Designing a minibinder against 5-carboxymethyl-2-hydroxymuconate isomerase

An exposed helical surface poses a mixed chemical problem: a binder must cover its nonpolar groups without stranding nearby charges away from water. This site, on 5-carboxymethyl-2-hydroxymuconate isomerase from Neisseriales, set alanines and a methionine among acidic, basic and polar side chains. All structures and outcomes here were computed, and none was tested by experiment.

Target sequence: MPHLTLEHNLDLDARSLLLELNRTLIASGHFSADDIKSRAYRADVVCIGEDADIDFVHVTLFLLSGRSTDERRALTAMLLDTLTQRLANRAGRALQMTVDAREMERALYAKAVTGPLA

Starting minibinder, 94 residues: SPIMGLRQLEPGTYFLSFFDLDSPFNFWAEIDIDEDSEESSKKIFKRYEEIKDEAIEAYENGEDEKVLKILENFVEENQASSSKKKRKFKRKKR

This is the structural model for those sequences.
């Protein structure tokens, strides 16, 4: 049941990018579309080291424990490939793009669904 | 159109990927090289750029077996002879 967060300071179509990141996860063969939950947060102020003129995008993928390190490395690499292809060649400003994967403890994860789609 | 990438995961280890967001074509491989240096890094990326357009063109022409051949040859050209191969390929017909 993966969750994905997109943090950035860009002026971008975040919905479109989230959909492409979701499709990247589907293309990996590890997840179905209905299981993926993604959202974006735009930062008002960013500093990279001592420089205020560097932009960033950071994606965190949260997934239940049990996958190997190799599988998680492949997932983060594919997500970074999607980011790079969609965000490359931005004129006039440096952009740092990073992806991390975090495990959620299976015994602690809880989910409920309500409403008409349940 | 497909997403294709080569990136360094850690010193001496590279990740090659080729996947399509709109189709169930997905290839990836980890490549371990014999020597980790700036020169070896430049060489593998230069070789990647040389094959990238051919792979994308083959894919756009529906030549999935040719795409796989190009990608597998790239992995084989660069993989250290004693390394374990880690790769995955999944495809459903388009």

The starting binder laid its strands against two target helices. Its Phe15, Phe19 and Trp28 together covered target Thr24, Ala74, Ala77 and Met78, while its Arg7, Glu10 and Lys86 formed salt bridges with target Asp81, Arg73 and Asp70, respectively. Each design was made from and compared with the reference, meaning the best so far, initially this starting sequence. Residues below belong to the binder unless identified as the target's.

Design 1. Leucine in place of Phe15 and tyrosine in place of Leu21 greatly reduced predicted binding. Phe15, on strand 2, had covered target Ala74, Ala77 and Met78, while the loop residue Leu21 had rested against target Glu20, Arg23 and Thr24. The variant could not be placed reliably, and the effects of shrinking one side chain and enlarging the other were inseparable.

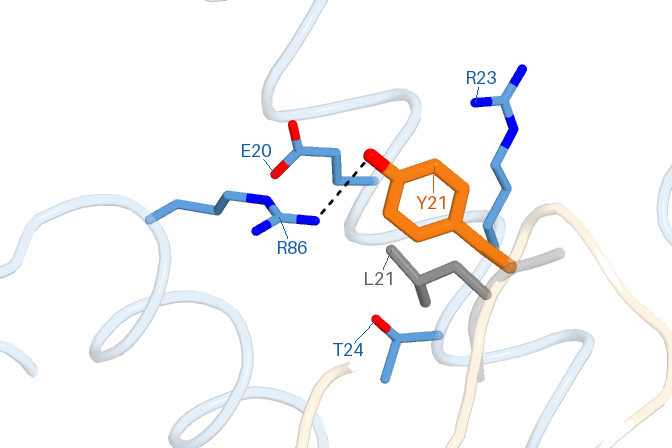
Tyrosine in place of Leu21 near target Glu20, Arg23 and Thr24, with the old side chain gray, the new one orange and target residues blue. The close-ups each come from a single predicted structure, whose polar contacts are dashed; a bond that most other predictions lack is treated as absent in the text.

Design 2. With tyrosines in place of Ile3 and Asn26, predicted affinity fell. On strand 1, Ile3 had met target Asp81, Thr82 and Gln85; on strand 3, Asn26 had hydrogen-bonded to the backbone of target Ala27. Bulky rings may have fitted poorly, but no dependable pose emerged to show this.

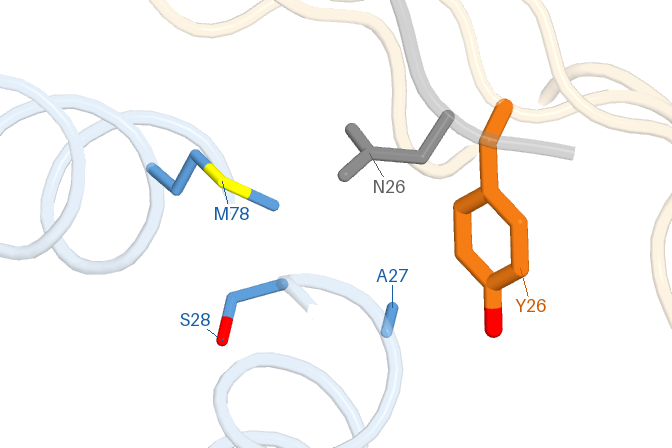
Tyrosine in place of Asn26, overlaid on the earlier pose near target Ala27, Ser28 and Met78.

Design 3. Valine in place of Leu9 and arginine in place of Glu30 left predicted binding essentially unchanged. Glu30, on strand 3, had paired with target Arg73 while lying near the like-charged target Asp70. Arginine reversed the arrangement, apparently trading one attraction and repulsion for another, and Lys86 lost its salt bridge. Position 9 remained marginal, and neither mutation was kept.

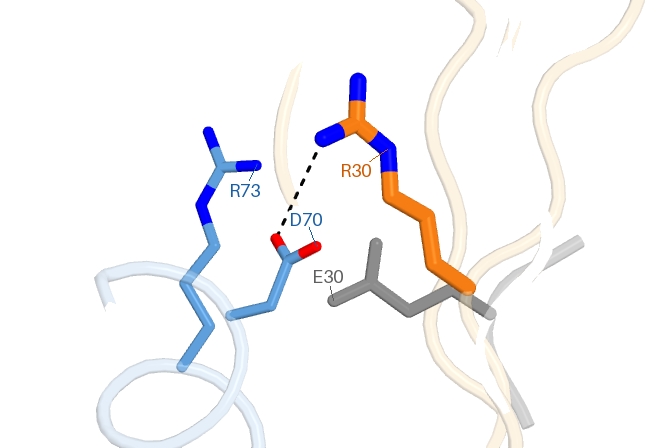
Arginine in place of Glu30 beside target Asp70 and Arg73.

Design 4. Tryptophan in place of Leu21 made the binder far less likely to bind, by the model. Leucine's fit against target Glu20, Arg23 and Thr24 gave way to an uncertain pose. This single mutation suggested that the loop position accommodated large rings poorly, which could also explain design 1.

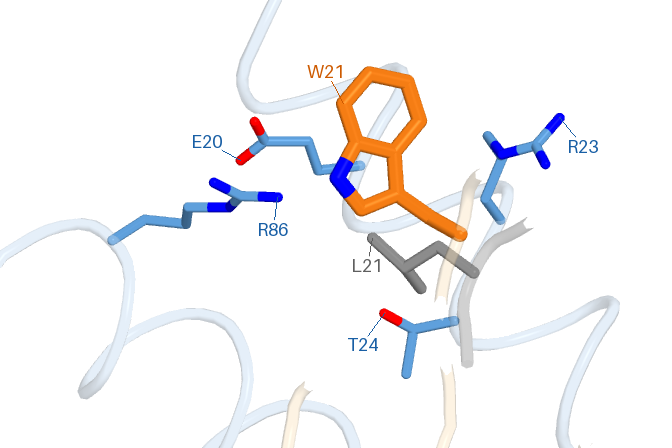
Tryptophan in place of Leu21 near target Glu20, Arg23 and Thr24.

Design 5. Tyrosine in place of Leu9 and phenylalanine in place of Glu30 were about level with the reference by the score. Tyr9 hydrogen-bonded to target Thr76 and the backbone of target Arg73, while Phe30 leaned on target Arg73 and Ala74. However, the salt bridges of Glu30 and Lys86 disappeared, as did Arg7's hydrogen bond to target Thr84. Gains and losses plausibly cancelled, and the reference stood.

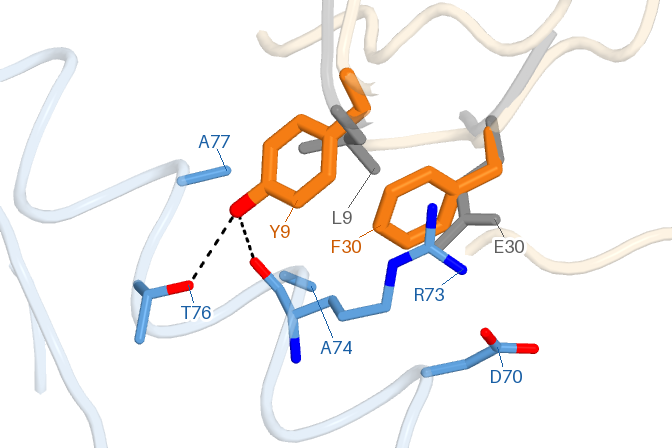
Phenylalanine in place of Glu30 and tyrosine in place of Leu9 near target Arg73, Ala74 and Thr76.

Design 6. Isoleucine in place of Pro2 improved predicted binding. Proline had only grazed target Gln85, whereas isoleucine hydrogen-bonded to it through the binder's backbone. Proline lacks an amide hydrogen and restricts the chain's geometry, so the benefit may have come from freeing the start of strand 1. This design became the reference.

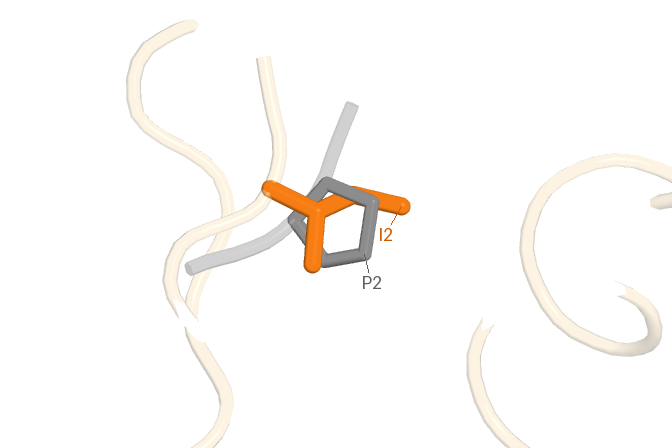
Isoleucine in place of Pro2, with no target residue near enough to be drawn.

Design 7. With aspartate in place of Thr13, asparagine in place of Ser17 and aspartate in place of Glu30, predicted affinity fell sharply. Asp13 gained a salt bridge to target Arg73, while the shortened side chain at position 30 lost its own. Asn17, on strand 2, kept the hydrogen bond to target Asp81 and reached target Met78. These contacts did not explain so large a decline.

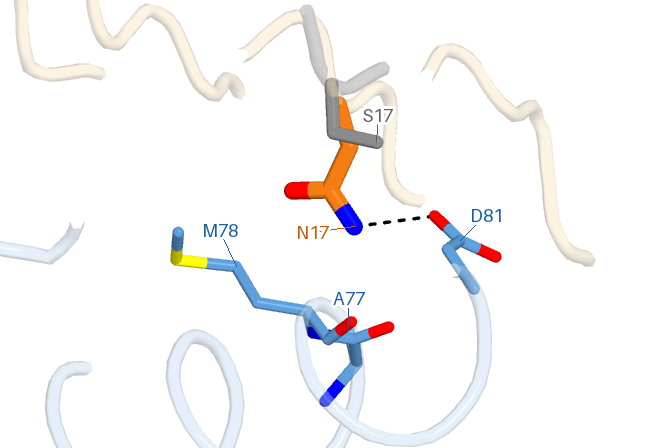
Asparagine in place of Ser17 near target Ala77, Met78 and Asp81.

Design 8. Lysine in place of Ser17 and tyrosine in place of Phe19 gave a far inferior design by the score. Serine had hydrogen-bonded to target Asp81, and its strand neighbour Phe19 had covered target Thr24, Ala27 and Met78. Lysine might have paired with the aspartate, but no trustworthy complex resulted, perhaps because the added bulk and polarity crowded strand 2.

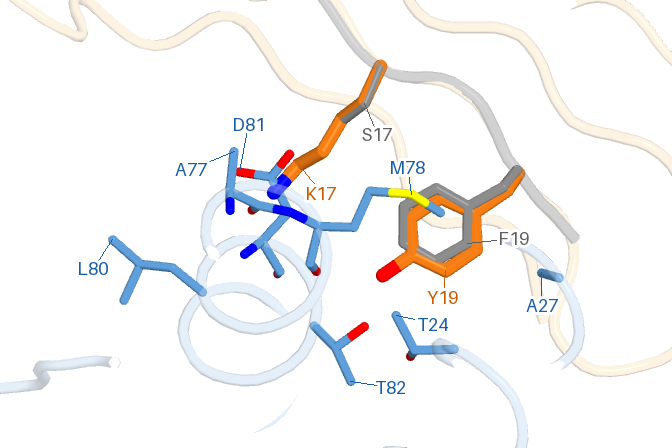
Tyrosine in place of Phe19 and lysine in place of Ser17, overlaid on the earlier pose near target Thr24, Met78 and Asp81.

Design 9. Aspartate in place of Ser17, serine in place of Leu21 and glutamate in place of Lys86 strongly reduced predicted binding. The binder's placement became uncertain. In the old pose, the new acids would have faced target Asp81 and Asp70, and serine would have offered target Thr24 much less nonpolar surface. Any of these could have contributed.

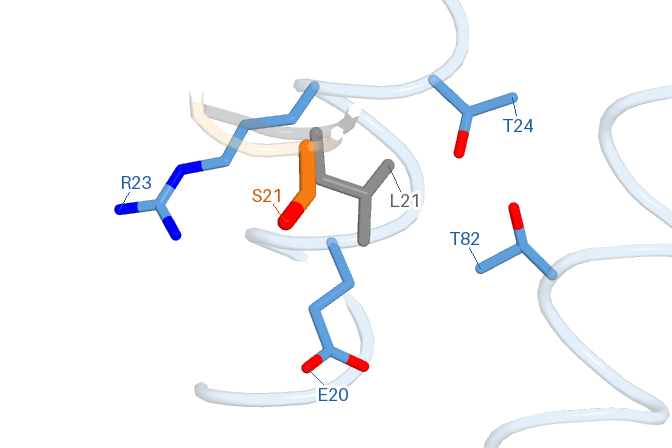
Serine in place of Leu21, overlaid on the earlier pose near target Glu20, Arg23 and Thr24.

Design 10. With isoleucine in place of Glu30 and arginine in place of Lys86, predicted affinity rose. Ile30 lay against target Asp70 without glutamate's repulsion, though it gave up the salt bridge to target Arg73. Arg86, on strand 4, preserved the pairing with target Asp70 despite approaching target Arg73. Removing a repulsion while retaining that pairing may have helped, although neither mutation was tested alone. Both were carried forward.

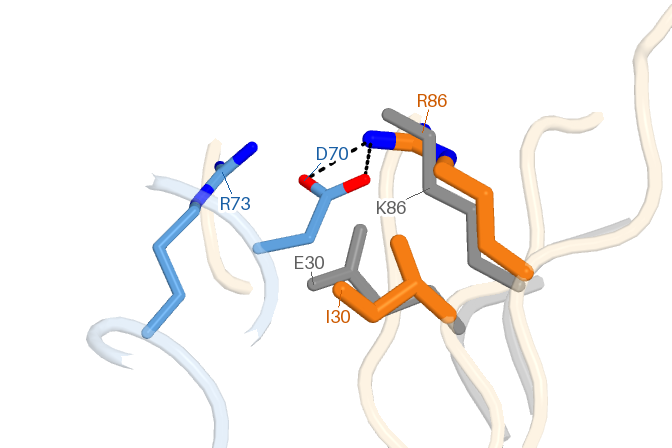
Arginine in place of Lys86 and isoleucine in place of Glu30 beside target Asp70 and Arg73.

Design 11. Glutamate in place of Arg7 and serine in place of Asp20 made binding much less likely, by the model. Arg7, on strand 1, had touched target Leu80, paired with target Asp81 and hydrogen-bonded to target Thr84; Asp20 had merely brushed target Ala27. Charge reversal beside the target aspartate seemed the likelier cause, though the double mutant yielded no reliable pose.

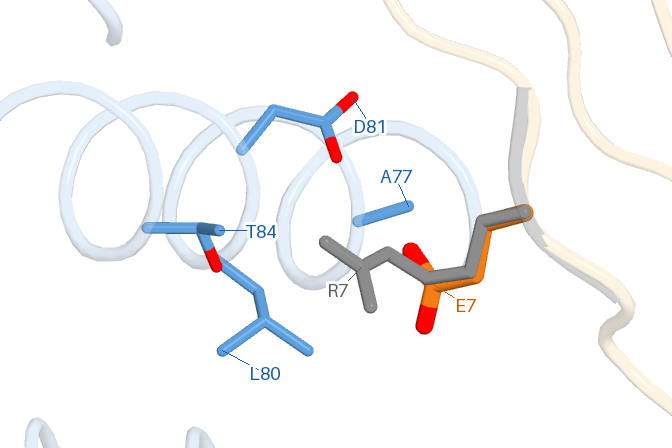
Glutamate in place of Arg7, overlaid on the earlier pose near target Leu80, Asp81 and Thr84.

Design 12. Tyrosine in place of Phe19, on its own, reduced predicted binding. The ring still covered target Thr24, Ala27 and Met78, and gained hydrogen bonds to target Thr82 and the backbone of target Met78. Meanwhile, Arg7 lost its bond to target Thr84. Burying a hydroxyl costs its interactions with water, and the new bonds may not have repaid that cost.

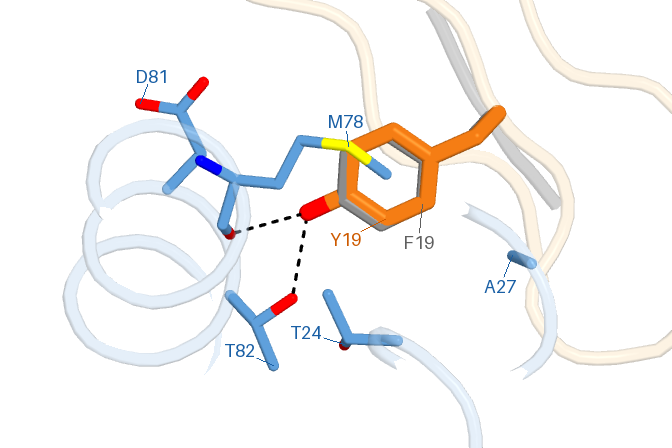
Tyrosine in place of Phe19 near target Thr24, Ala27, Met78 and Thr82.

Design 13. Methionine in place of Ile3, asparagine in place of Asp20 and phenylalanine in place of Trp28 proved far inferior by the score. Position 3 lost touch with target Asp81, and Asn20 stayed peripheral. On strand 3, the smaller ring shifted from target Ala74 to target Met78, with Phe89 reaching the alanine instead. Asn26 and Arg86 also lost some packing, suggesting that these conservative mutations together disturbed the wider fit.

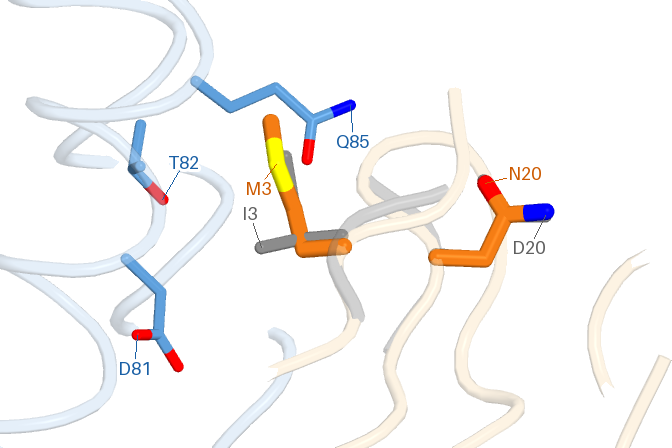
Methionine in place of Ile3 and asparagine in place of Asp20, with target Asp81, Thr82 and Gln85.

Design 14. With valine in place of Leu9, tyrosine in place of Phe19 and alanine in place of Leu21, predicted affinity fell steeply. No convincing pose remained. Tyrosine alone had cost less, so trimming Leu9 away from target Arg73, or Leu21 away from target Glu20, Arg23 and Thr24, probably added to the damage.

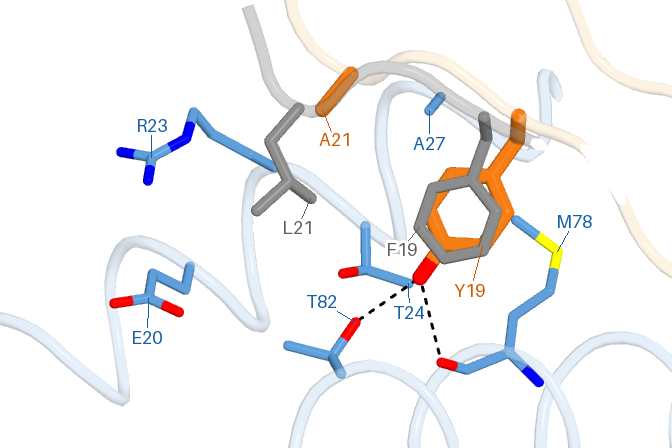
Tyrosine in place of Phe19 and alanine in place of Leu21 near target Arg23, Thr24 and Met78.

Design 15. Isoleucine in place of Phe15, glycine in place of Pro24 and glutamate in place of Lys84 gave a superior design by the score. Ile15 kept target Ala74 and Ala77 but released target Met78. Gly24 skimmed target Ala27, and Glu84 made no lasting contact. Arg7 gained a hydrogen bond to the backbone of target Leu80 and, with Phe19, settled against target Asp81, which lost its bond to Ser17. The strands may have seated better, though no single mutation could be credited. All three entered the reference.

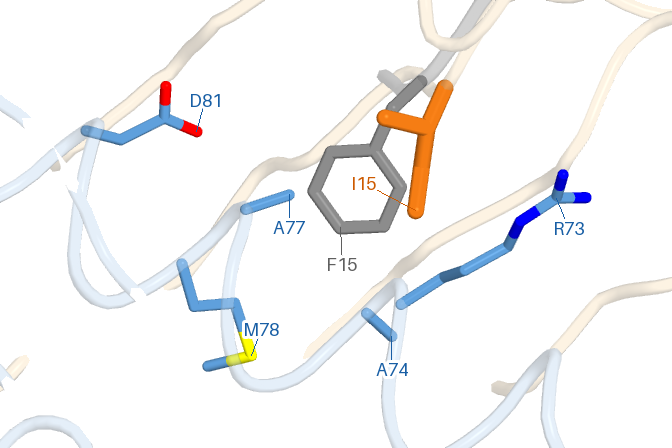
Isoleucine in place of Phe15 near target Ala74, Ala77 and Met78.

Design 16. Histidine in place of Gly5, valine in place of Asn26 and tyrosine in place of Lys90 reduced predicted binding. His5 reached target Asp81 and Thr84, Val26 retained target Ala27 and Met78, and Tyr90 stayed at the fringe. Lys88 lost its hydrogen bond to the backbone of target Ser28, but Ser17 and Asp22 gained polar contacts, leaving the decline without a clear explanation.

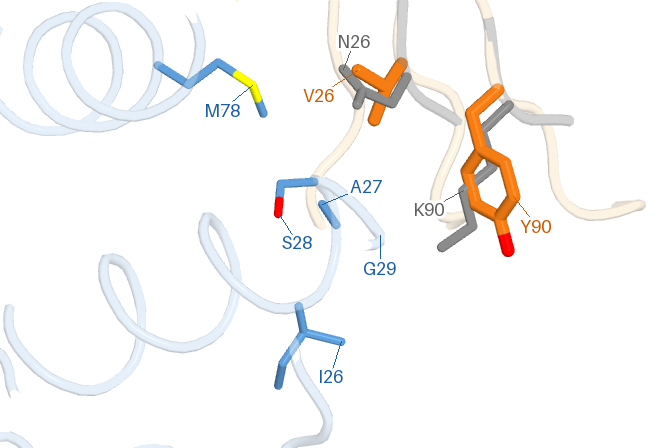
Valine in place of Asn26 and tyrosine in place of Lys90 near target Ala27, Ser28 and Gly29.

Design 17. With glutamine in place of Ile3, phenylalanine in place of Leu9 and methionine in place of Ile30, the binder was far less likely to bind, by the model. Ile3 had rested on target Asp81 and Thr82, Leu9 on target Arg73 and Ile30 on target Asp70. Added polarity or altered shape may have spoiled these contacts, but the pose was too uncertain to tell.

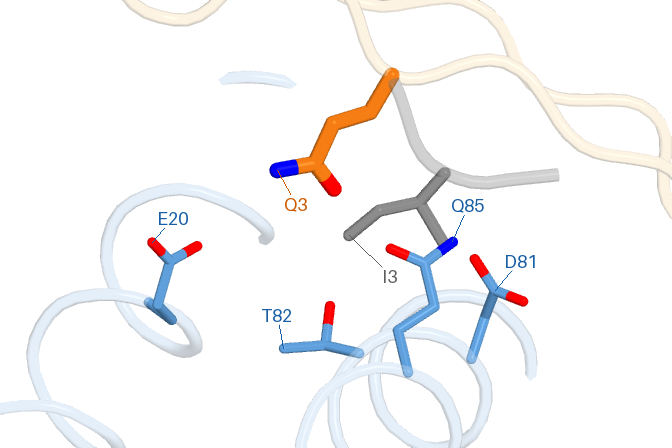
Glutamine in place of Ile3 near target Asp81, Thr82 and Gln85.

Design 18. Glutamine in place of Arg7 left predicted affinity roughly steady. It kept contact with target Leu80 and exchanged arginine's polar interactions for hydrogen bonds to target Asp81 and the backbone of target Ala77. A neutral donor apparently could stand in for the positive charge, although the reference retained arginine.

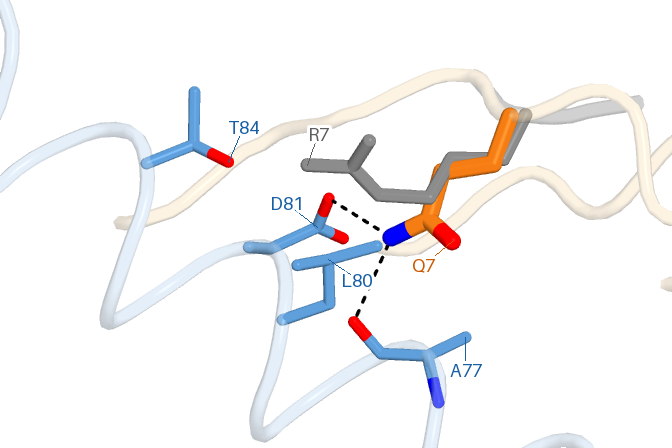
Glutamine in place of Arg7 near target Ala77, Leu80 and Asp81.

Design 19. Serine in place of Gly5, phenylalanine in place of Ile15 and leucine in place of Phe19 lowered predicted affinity. Ser5 hydrogen-bonded to target Asp81 and Phe15 regained target Met78, but Leu19 held only target Thr24, losing target Met78 and Asp81. Arg7 and Asn26 also shed contacts. Reduced coverage at position 19 was a plausible cause, though not an isolated one.

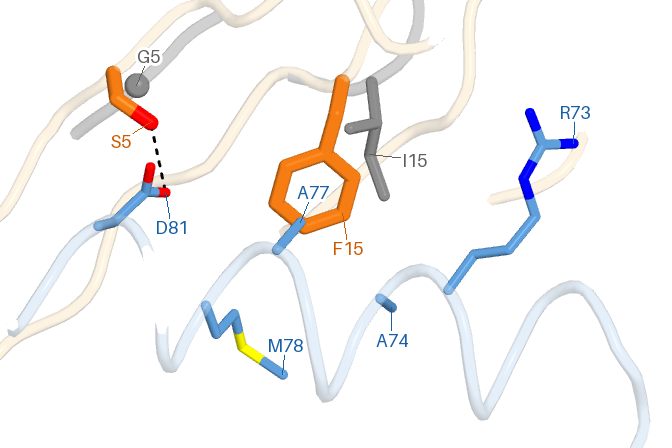
Phenylalanine in place of Ile15 and serine in place of Gly5 near target Ala77, Met78 and Asp81.

Design 15 was the best overall, with a confidently modelled interface and predicted binding far above that of the start. It carried Ile2, Ile15, Gly24, Ile30, Glu84 and Arg86.

Final sequence: SIIMGLRQLEPGTYILSFFDLDSGFNFWAIIDIDEDSEESSKKIFKRYEEIKDEAIEAYENGEDEKVLKILENFVEENQASSSEKRRKFKRKKR

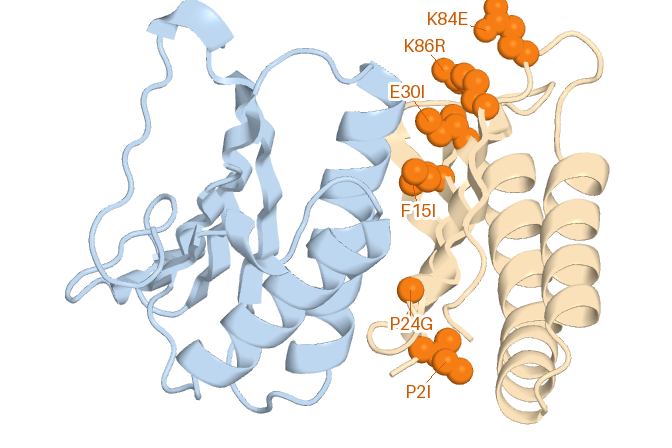
The final complex, with the target pale blue, the binder pale orange and side chains that differ from the start shown as orange spheres.

The predictions favored a closely fitted nonpolar centre: Phe19 over target Thr24 and Met78, Leu21 against target Arg23 and Thr24, Ile15 over target Ala74 and Ala77, and Trp28 beside target Ala74. Ile3 extended this surface to target Thr82, although positions 3, 15 and 28 were only ever changed in combination. Around the centre, they favored a backbone at position 2 able to bond with target Gln85, a long hydrogen-bond donor such as arginine or glutamine at position 7 for target Asp81, and neutral Ile30 together with positive Arg86 at target Asp70.

The predictions disfavored tryptophan at position 21 and an added hydroxyl at position 19. Less directly, they argued against small side chains at position 21 and against acids facing target Asp70 or Asp81. Extra hydrogen bonds alone were a poor guide, and the favored designs preserved the nonpolar fit while giving the surrounding charges compatible partners.